Fitting a nanobody to a bacterial DNA-binding protein

A lone tryptophan sits on a helix of the target, a DNA-binding protein from Pseudomonadota, within the site modelled here for a nanobody. The structures and binding outcomes that follow are all computed predictions, with no experimental measurements behind them.

Target sequence: MSAKKDDSLDLCSIKTFAEMSGVSVEEAINWADSGAIPSMKLADFRMVNLARLRDDLLKGKTEFQPGDYSHV

Starting nanobody: QVQLQESGGGLVQPGGSLRLSCAASGFTISILYMNWVRQAPEKGLEWVSAIFAPEGGTYYKDSVKGRFTVSRDNAKNTLYLQMNSLKPEDAAQYYCAKPIPDGGRMVYYRGQGTQVTVSS

Structure prediction before any mutation:
Amino acid sequence: MSAKKDDSLDLCSIKTFAEMSGVSVEEAINWADSGAIPSMKLADFRMVNLARLRDDLLKGKTEFQPGDYSHV
Amino acid sequence: QVQLQESGGGLVQPGGSLRLSCAASGFTISILYMNWVRQAPEKGLEWVSAIFAPEGGTYYKDSVKGRFTVSRDNAKNTLYLQMNSLKPEDAAQYYCAKPIPDGGRMVYYRGQGTQVTVSS
């Protein structure tokens, strides 16, 4: 990598994802818990893998079902 | 009800400029992560740019960084993409998009798009 990656957002908290999506934190937690979005729990935070989400969007995925990301 | 309408596309020469608009209704864009994506004929969807919150960061794919600027006008509830130094590889249908909930799913909602053509 020849440049700093400060203009890329590859991970964010579930709270930040809710704000970004314009939904309640409860809805974003439901997405993470059901595996509708690629996420993980780290201590008291739920993290969303935005890089993977964008990659799947670029591959044409526009509907994200419960279970799509159950193992990530 | 969420609606997005893109406009401002057209034909420009290489090196030219265009400003795309994304008019939003059914939600307030001033607090949201909004994306610009594009699709060239017979190619996949490509992420271009994002803006997060009123004073939040702007994000760009490397190939458009320094040439494209995303912004918004909160009074008009409209997102903009200023495209400068346009290249033939920028020609595509451009969409604004946001995630929305749908019965436990997350759906990436986008408008009808606006066409950008770059030719001499």

Numbering is sequential along each chain, without an antibody scheme. Each trial alters the baseline, the best design so far. Target residues are labelled as such; all others belong to the nanobody, whose binding loops are CDR1, CDR2 and CDR3.

Trial 1 changes G to T at position 57 and Y to F at position 108. G57, in CDR2, has no steady contact; Y108, in CDR3, lies against target L57, T62 and F64, with a backbone hydrogen bond to target T62. Would this variant bind less well than the baseline?

Prediction: No, it would bind better, and it becomes the baseline. T57 grazes target D7, while F108 keeps target L57 and F64 but loses target T62. Dropping the hydroxyl may suit these nonpolar neighbours, though either substitution could be responsible.

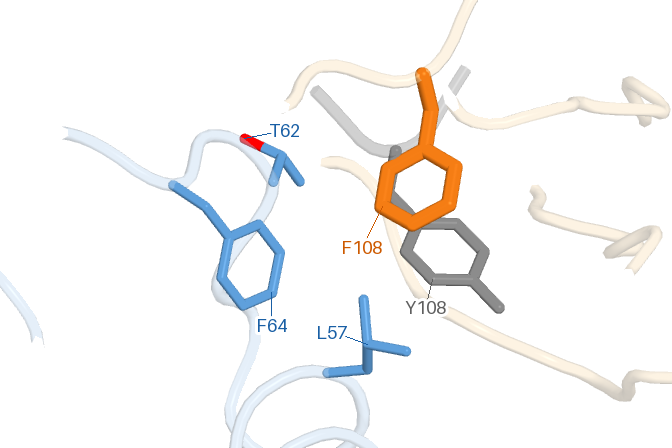
Y to F at position 108, with the old side chain gray, the new one orange, and target L57, T62 and F64 blue. Dashes in these pictures mark polar contacts in a single prediction; the text goes by what most predictions agree on, which may be fewer bonds.

Trial 2 changes Y to H at position 59, where the CDR2 tyrosine rests on target R54. What is the effect on affinity?

Prediction: No discernible effect, so Y59 stays. Histidine rests on the same arginine, suggesting that a smaller ring suffices.

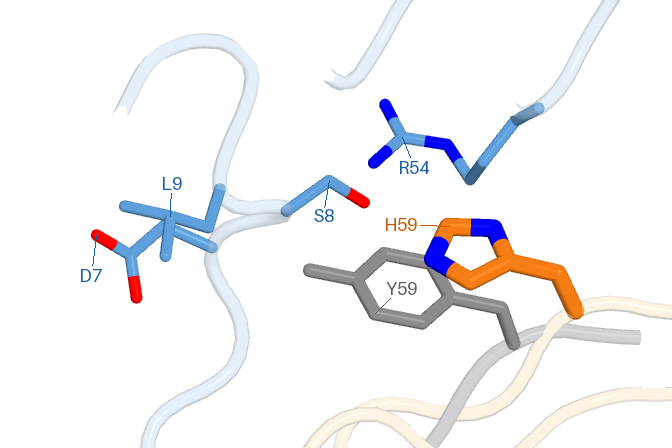
Y to H at position 59, with target D7, S8, L9 and R54.

Trial 3 changes P to E at position 101 in CDR3, where proline meets target E27 and the tryptophan, target W31. Would this hurt binding?

Prediction: No, likely no real effect; P101 stays. Glutamate keeps both contacts despite the like charge of target E27, so any repulsion appears small or offset.

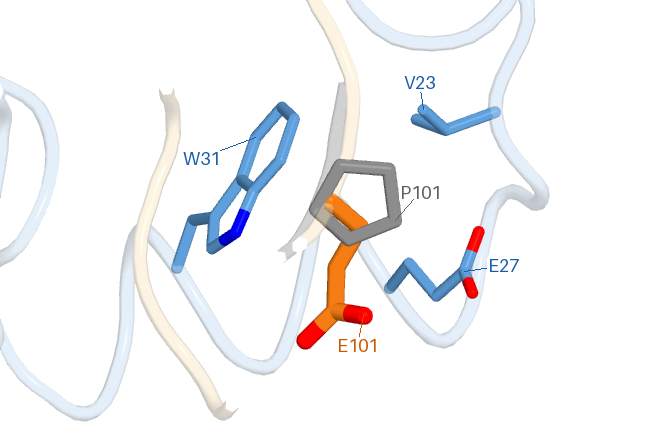
P to E at position 101, with target V23, E27 and W31.

Trial 4 changes M to I at position 106. This CDR3 methionine nestles among target F17, W31, I37 and F64, sharing a backbone hydrogen bond with the last. True or false: the substitution favors binding.

Prediction: False; it strongly disfavors binding and is dropped. No reliable bound structure emerges. Both residues are hydrophobic, so this pocket probably needs methionine's long, unbranched shape.

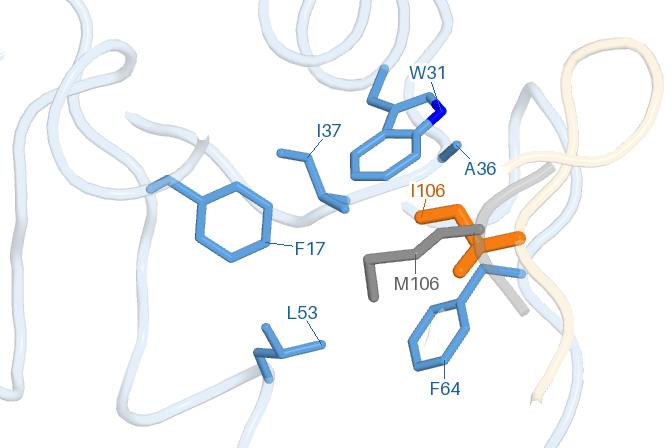
M to I at position 106, with target F17, W31, I37 and F64.

Trial 5 changes P to Y at position 99 and G to K at position 104, both in CDR3. P99 rests on target S21; G104 skims target W31, S34, A36 and P66. Would this variant bind less well?

Prediction: Yes, far less well, and neither is kept. The binder cannot be placed confidently. Added bulk or charge might disturb the loop, but the two effects cannot be separated.

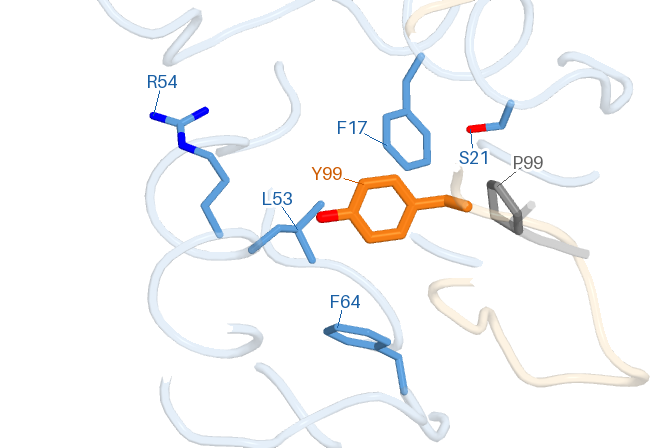
P to Y at position 99, with target F17, S21, L53, R54 and F64.

Trial 6 changes F to L at position 52 and P to L at position 101. F52, in CDR2, contacts target M20 and R54; P101 contacts target E27 and W31. How does affinity respond?

Prediction: It falls sharply, and the baseline stands. The bound arrangement is uncertain. Losing the aromatic ring is a plausible cause, although tolerance of glutamate at 101 does not clear leucine there.

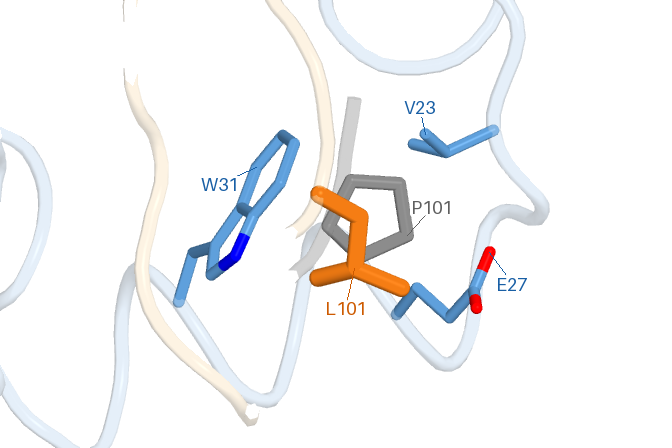
P to L at position 101, with target V23, E27 and W31.

Trial 7 changes K to T at position 98 and R to Y at position 105 in CDR3. K98 hydrogen-bonds to the backbone of target S21. R105 has a backbone hydrogen bond to target W31, a salt bridge with target E63 and contact with target Q65. Would the pair hurt binding?

Prediction: Yes, badly, so it is discarded. No dependable complex results. Lost polar interactions from either positive side chain could be the reason.

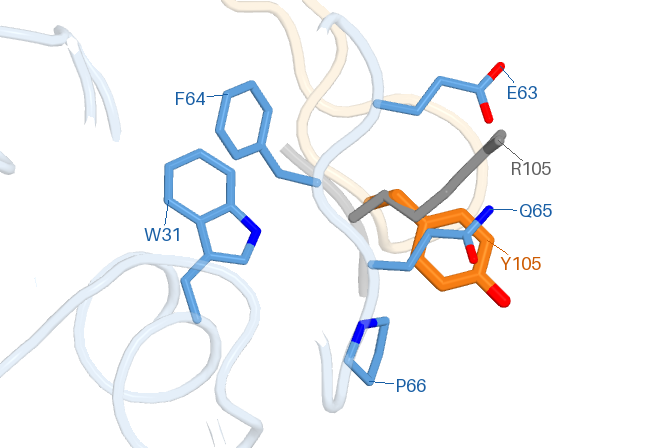
R to Y at position 105, with target W31, E63 and Q65.

Trial 8 changes Y to I at position 33 and I to A at position 100. Y33, in CDR1, bonds backbone to backbone with target M20; I100, in CDR3, grazes target W31. True or false: the pair favors binding.

Prediction: True, and both carry forward. I33 keeps the hydrogen bond and also packs against target M20, while A100 brushes target V23 and W31. L32 gains target G22, and F108 loses target F64. Smaller side chains may let CDR1 settle closer, though neither substitution is isolated.

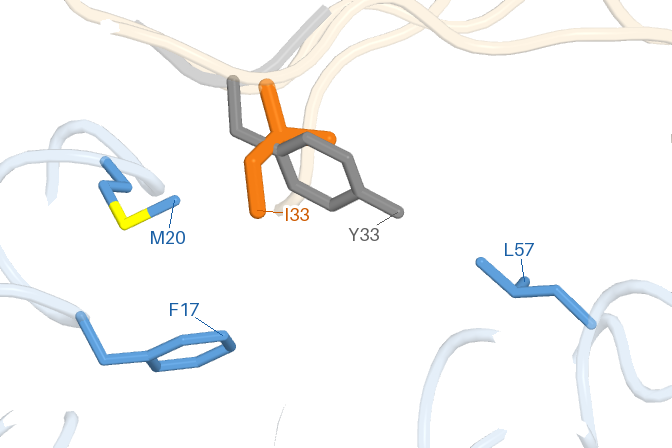
Y to I at position 33, with target F17, M20 and L57.

Trial 9 changes I to K at position 31 and T to V at position 58. I31, in CDR1, lightly touches target E19 and M20; T58, in CDR2, has no lasting contact. Would this variant bind less well?

Prediction: No, it would bind better, and both are kept. Their contacts are unchanged, and F108 loses target L57. Lysine might feel the negative charge of target E19, but the contacts do not explain the gain.

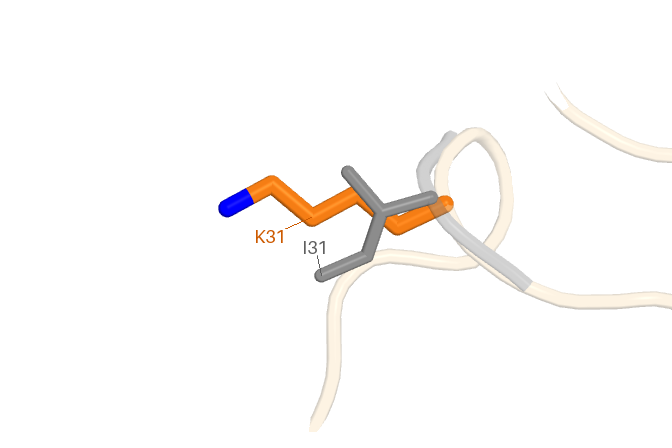
I to K at position 31, with no target residue near enough to draw.

Trial 10 changes P to Y at position 99, this time alone. Proline still rests on target S21. What happens to affinity?

Prediction: It increases, and Y99 joins the baseline. Tyrosine lightly touches target F17, S21, V23, W31, L53 and L57, perhaps filling a mostly nonpolar hollow. The loss in trial 5 may therefore reflect K104 or the different baseline, which still had Y33 and I100.

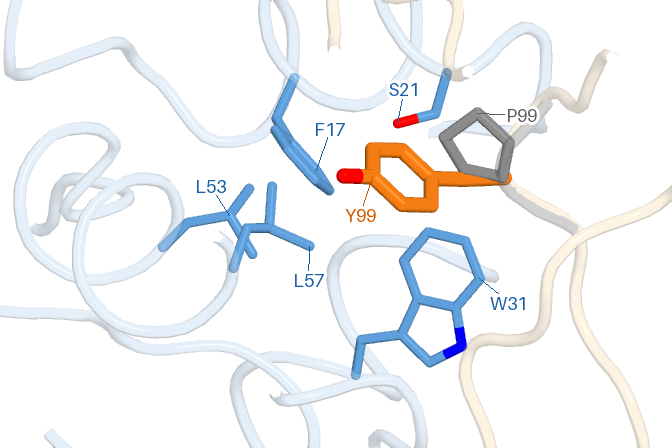
P to Y at position 99, with target F17, S21, W31, L53 and L57.

Trial 11 changes G to M at position 104, where glycine skims target W31, S34, A36 and P66. Would this hurt binding?

Prediction: No, likely no real effect; G104 stays. Methionine lies against target N30 and S34, polar residues that probably offer it little reward.

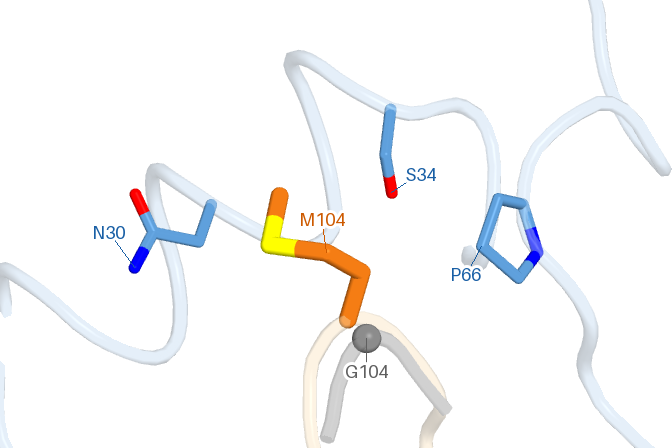
G to M at position 104, with target N30, S34 and P66.

Trial 12 changes Y to N at position 99 and R to Q at position 105. Y99 brushes the patch around target F17; R105 contacts target Q65 and bonds through its backbone to target W31. True or false: the pair favors binding.

Prediction: False; it strongly disfavors binding and is set aside. No trustworthy placement emerges. Small, polar asparagine may suit that patch poorly, but losing arginine could matter too.

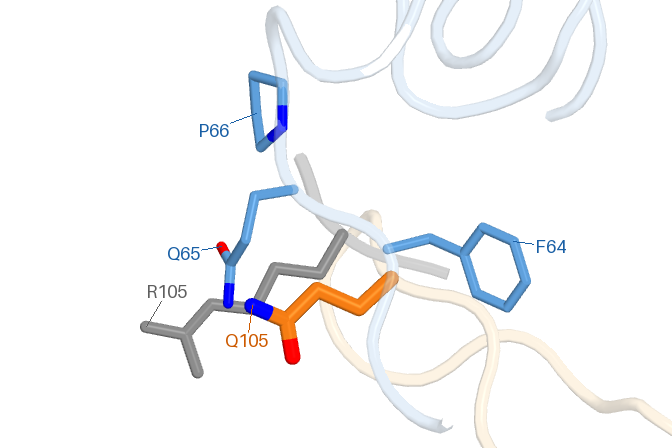
R to Q at position 105, with target F64, Q65 and P66.

Trial 13 changes K to S at position 31 and I to V at position 33. K31 grazes target E19 and M20; I33 packs against and hydrogen-bonds to target M20. Would this variant bind less well?

Prediction: Yes, far less well, so the baseline holds. Both positions keep their contacts, Y59 gains a hydrogen bond to target S8, and Y99 settles onto target S21. These contacts leave the loss unexplained.

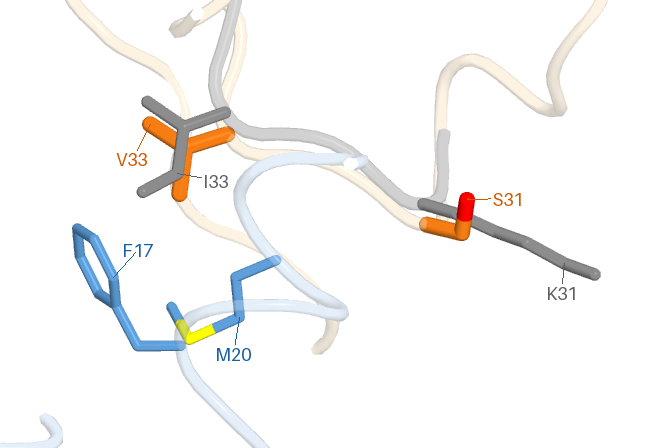
I to V at position 33 and K to S at position 31, with target F17 and M20.

Trial 14 changes L to H at position 32. This CDR1 leucine covers target M20, S21 and G22, where a helix runs into a loop. What is the effect on affinity?

Prediction: It drops steeply; L32 stays. Histidine keeps target S21 and G22 and hydrogen-bonds to the latter's backbone, but loses target M20, and I33 loses its backbone bond there. The new bond apparently cannot repay those losses.

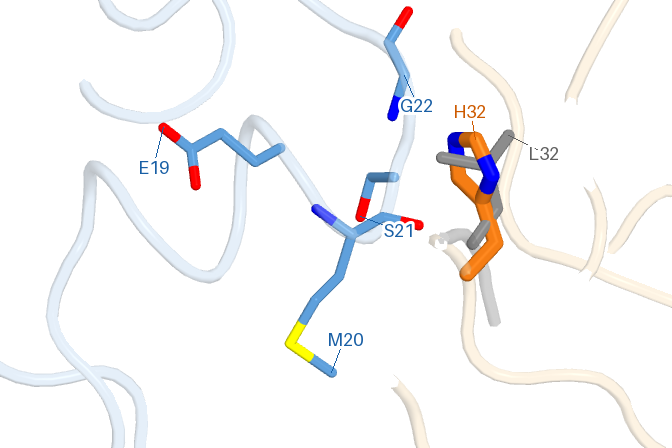
L to H at position 32, with target E19, M20, S21 and G22.

Trial 15 changes L to F at position 32, replacing the same leucine over target M20, S21 and G22. Would this hurt binding?

Prediction: Yes, though less than histidine, and L32 again stays. Phenylalanine keeps target M20 and G22 but loses target S21. A flat ring seems to fit this helix end less well than leucine.

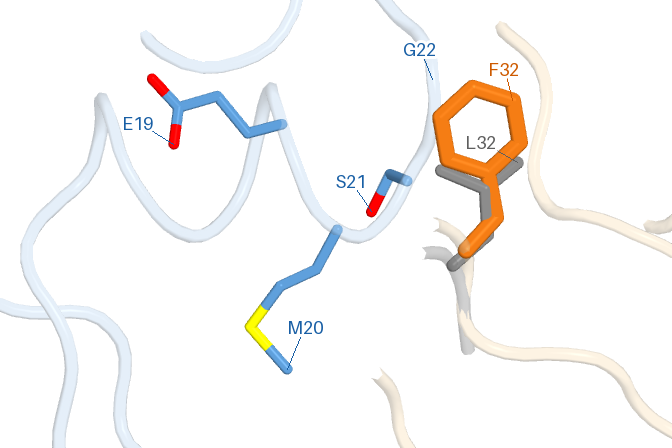
L to F at position 32, with target E19, M20, S21 and G22.

Trial 16 changes I to W at position 33 and M to I at position 106. I33 holds target M20; M106 sits among target F17, W31, I37 and F64. True or false: the pair favors binding.

Prediction: False; it strongly disfavors binding, and neither is kept. Both keep their backbone bonds, W33 adds target F17, L50, L53 and L57, and Y99 gains target F64. However, I106 trades target F17 and I37 for target A36, L32 loses target S21, and R105 loses its bond to target W31. Trial 4 makes isoleucine the likelier cause, although tryptophan's bulk may contribute.

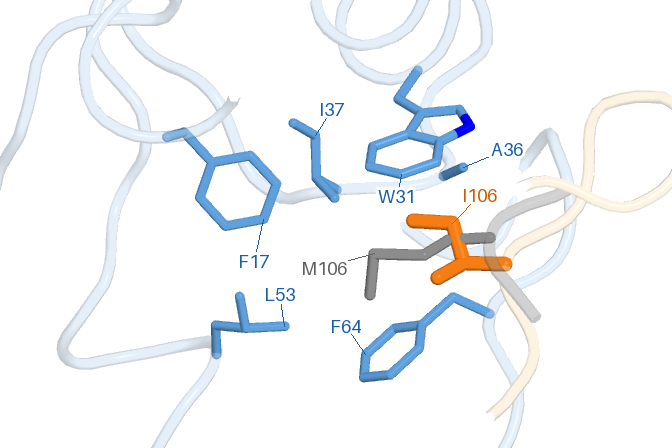
M to I at position 106, with target F17, W31, A36, I37 and F64.

Trial 17 changes A to G at position 100 and M to L at position 106. A100 brushes target V23 and W31, while M106 occupies its pocket beside target W31. Would this variant bind less well?

Prediction: Yes, far less well, and it is dropped. The complex cannot be modelled with confidence. Leucine's branch may misfit the pocket, or glycine may loosen the loop.

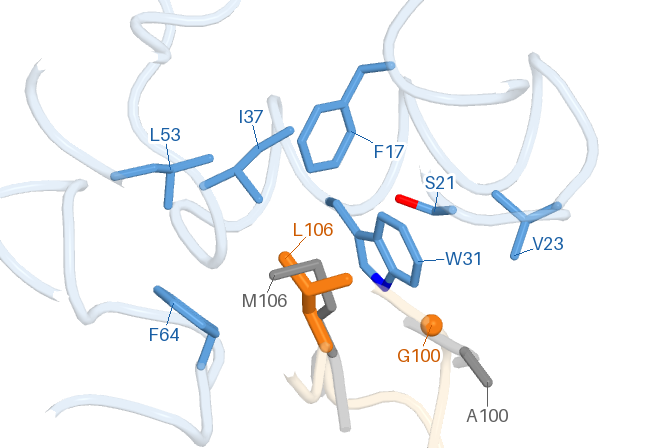
M to L at position 106 and A to G at position 100, with target F17, V23, W31, I37 and F64.

Trial 18 changes Y to G at position 59, where tyrosine now both rests on and hydrogen-bonds to target R54. How does affinity respond?

Prediction: No discernible change; Y59 stays. Glycine makes no steady contact, but E55 gains a hydrogen bond to the backbone of target L9, and Y99 packs against target F17 and S21. Either these compensate or the tyrosine contributes little.

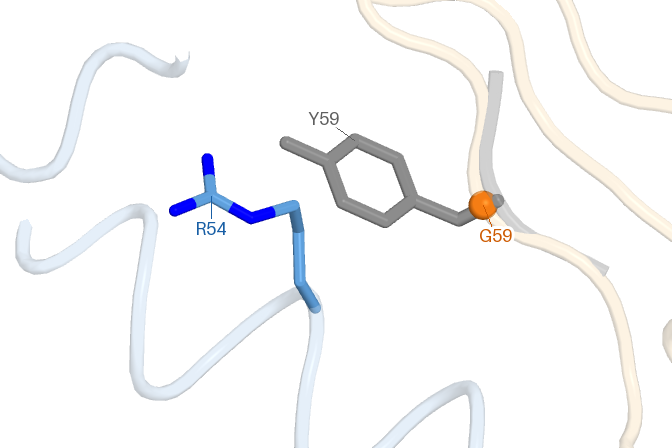
Y to G at position 59, with target R54.

The best design overall is that of trial 10, which differs from the start by K31, I33, T57, V58, Y99, A100 and F108. It is predicted to bind far better than the start, with a confidently modelled interface.

Final nanobody: QVQLQESGGGLVQPGGSLRLSCAASGFTISKLIMNWVRQAPEKGLEWVSAIFAPEGTVYYKDSVKGRFTVSRDNAKNTLYLQMNSLKPEDAAQYYCAKYAPDGGRMVFYRGQGTQVTVSS

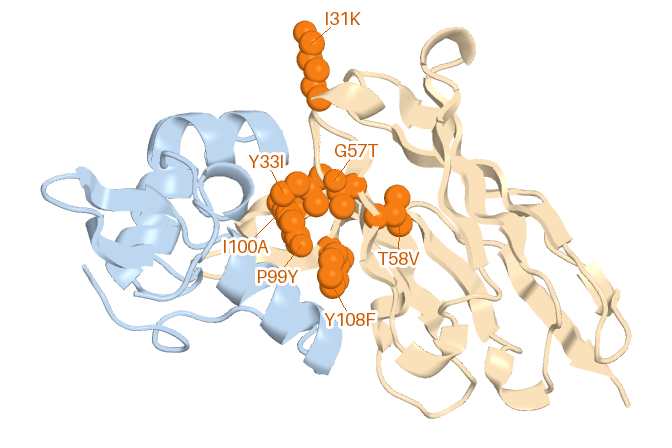
The whole final complex, with the target pale blue, the nanobody pale orange, and side chains that differ from the start as orange spheres.

For this target, the predictions favor closely fitted nonpolar side chains supported by backbone hydrogen bonds. In CDR3, that means flexible methionine at 106, reaching among target F17, W31, I37 and F64, and tyrosine over proline at 99, at least alongside I33 and A100. In CDR1, it means leucine at 32 over the helix end at target M20, flanked by K31 and I33, whose individual contributions are unresolved.

The predictions also favor keeping aromatic F52 and positive K98 and R105, although each is replaced only as part of a pair. Framework W47 contacts target L57 and L58 but is untested. There is more freedom at 59, which accepts histidine or glycine, at 101, which accepts glutamate, and at 104, which accepts methionine. The predictions argue against branched side chains at 106, rings at 32, and shortening 31 and 33 together.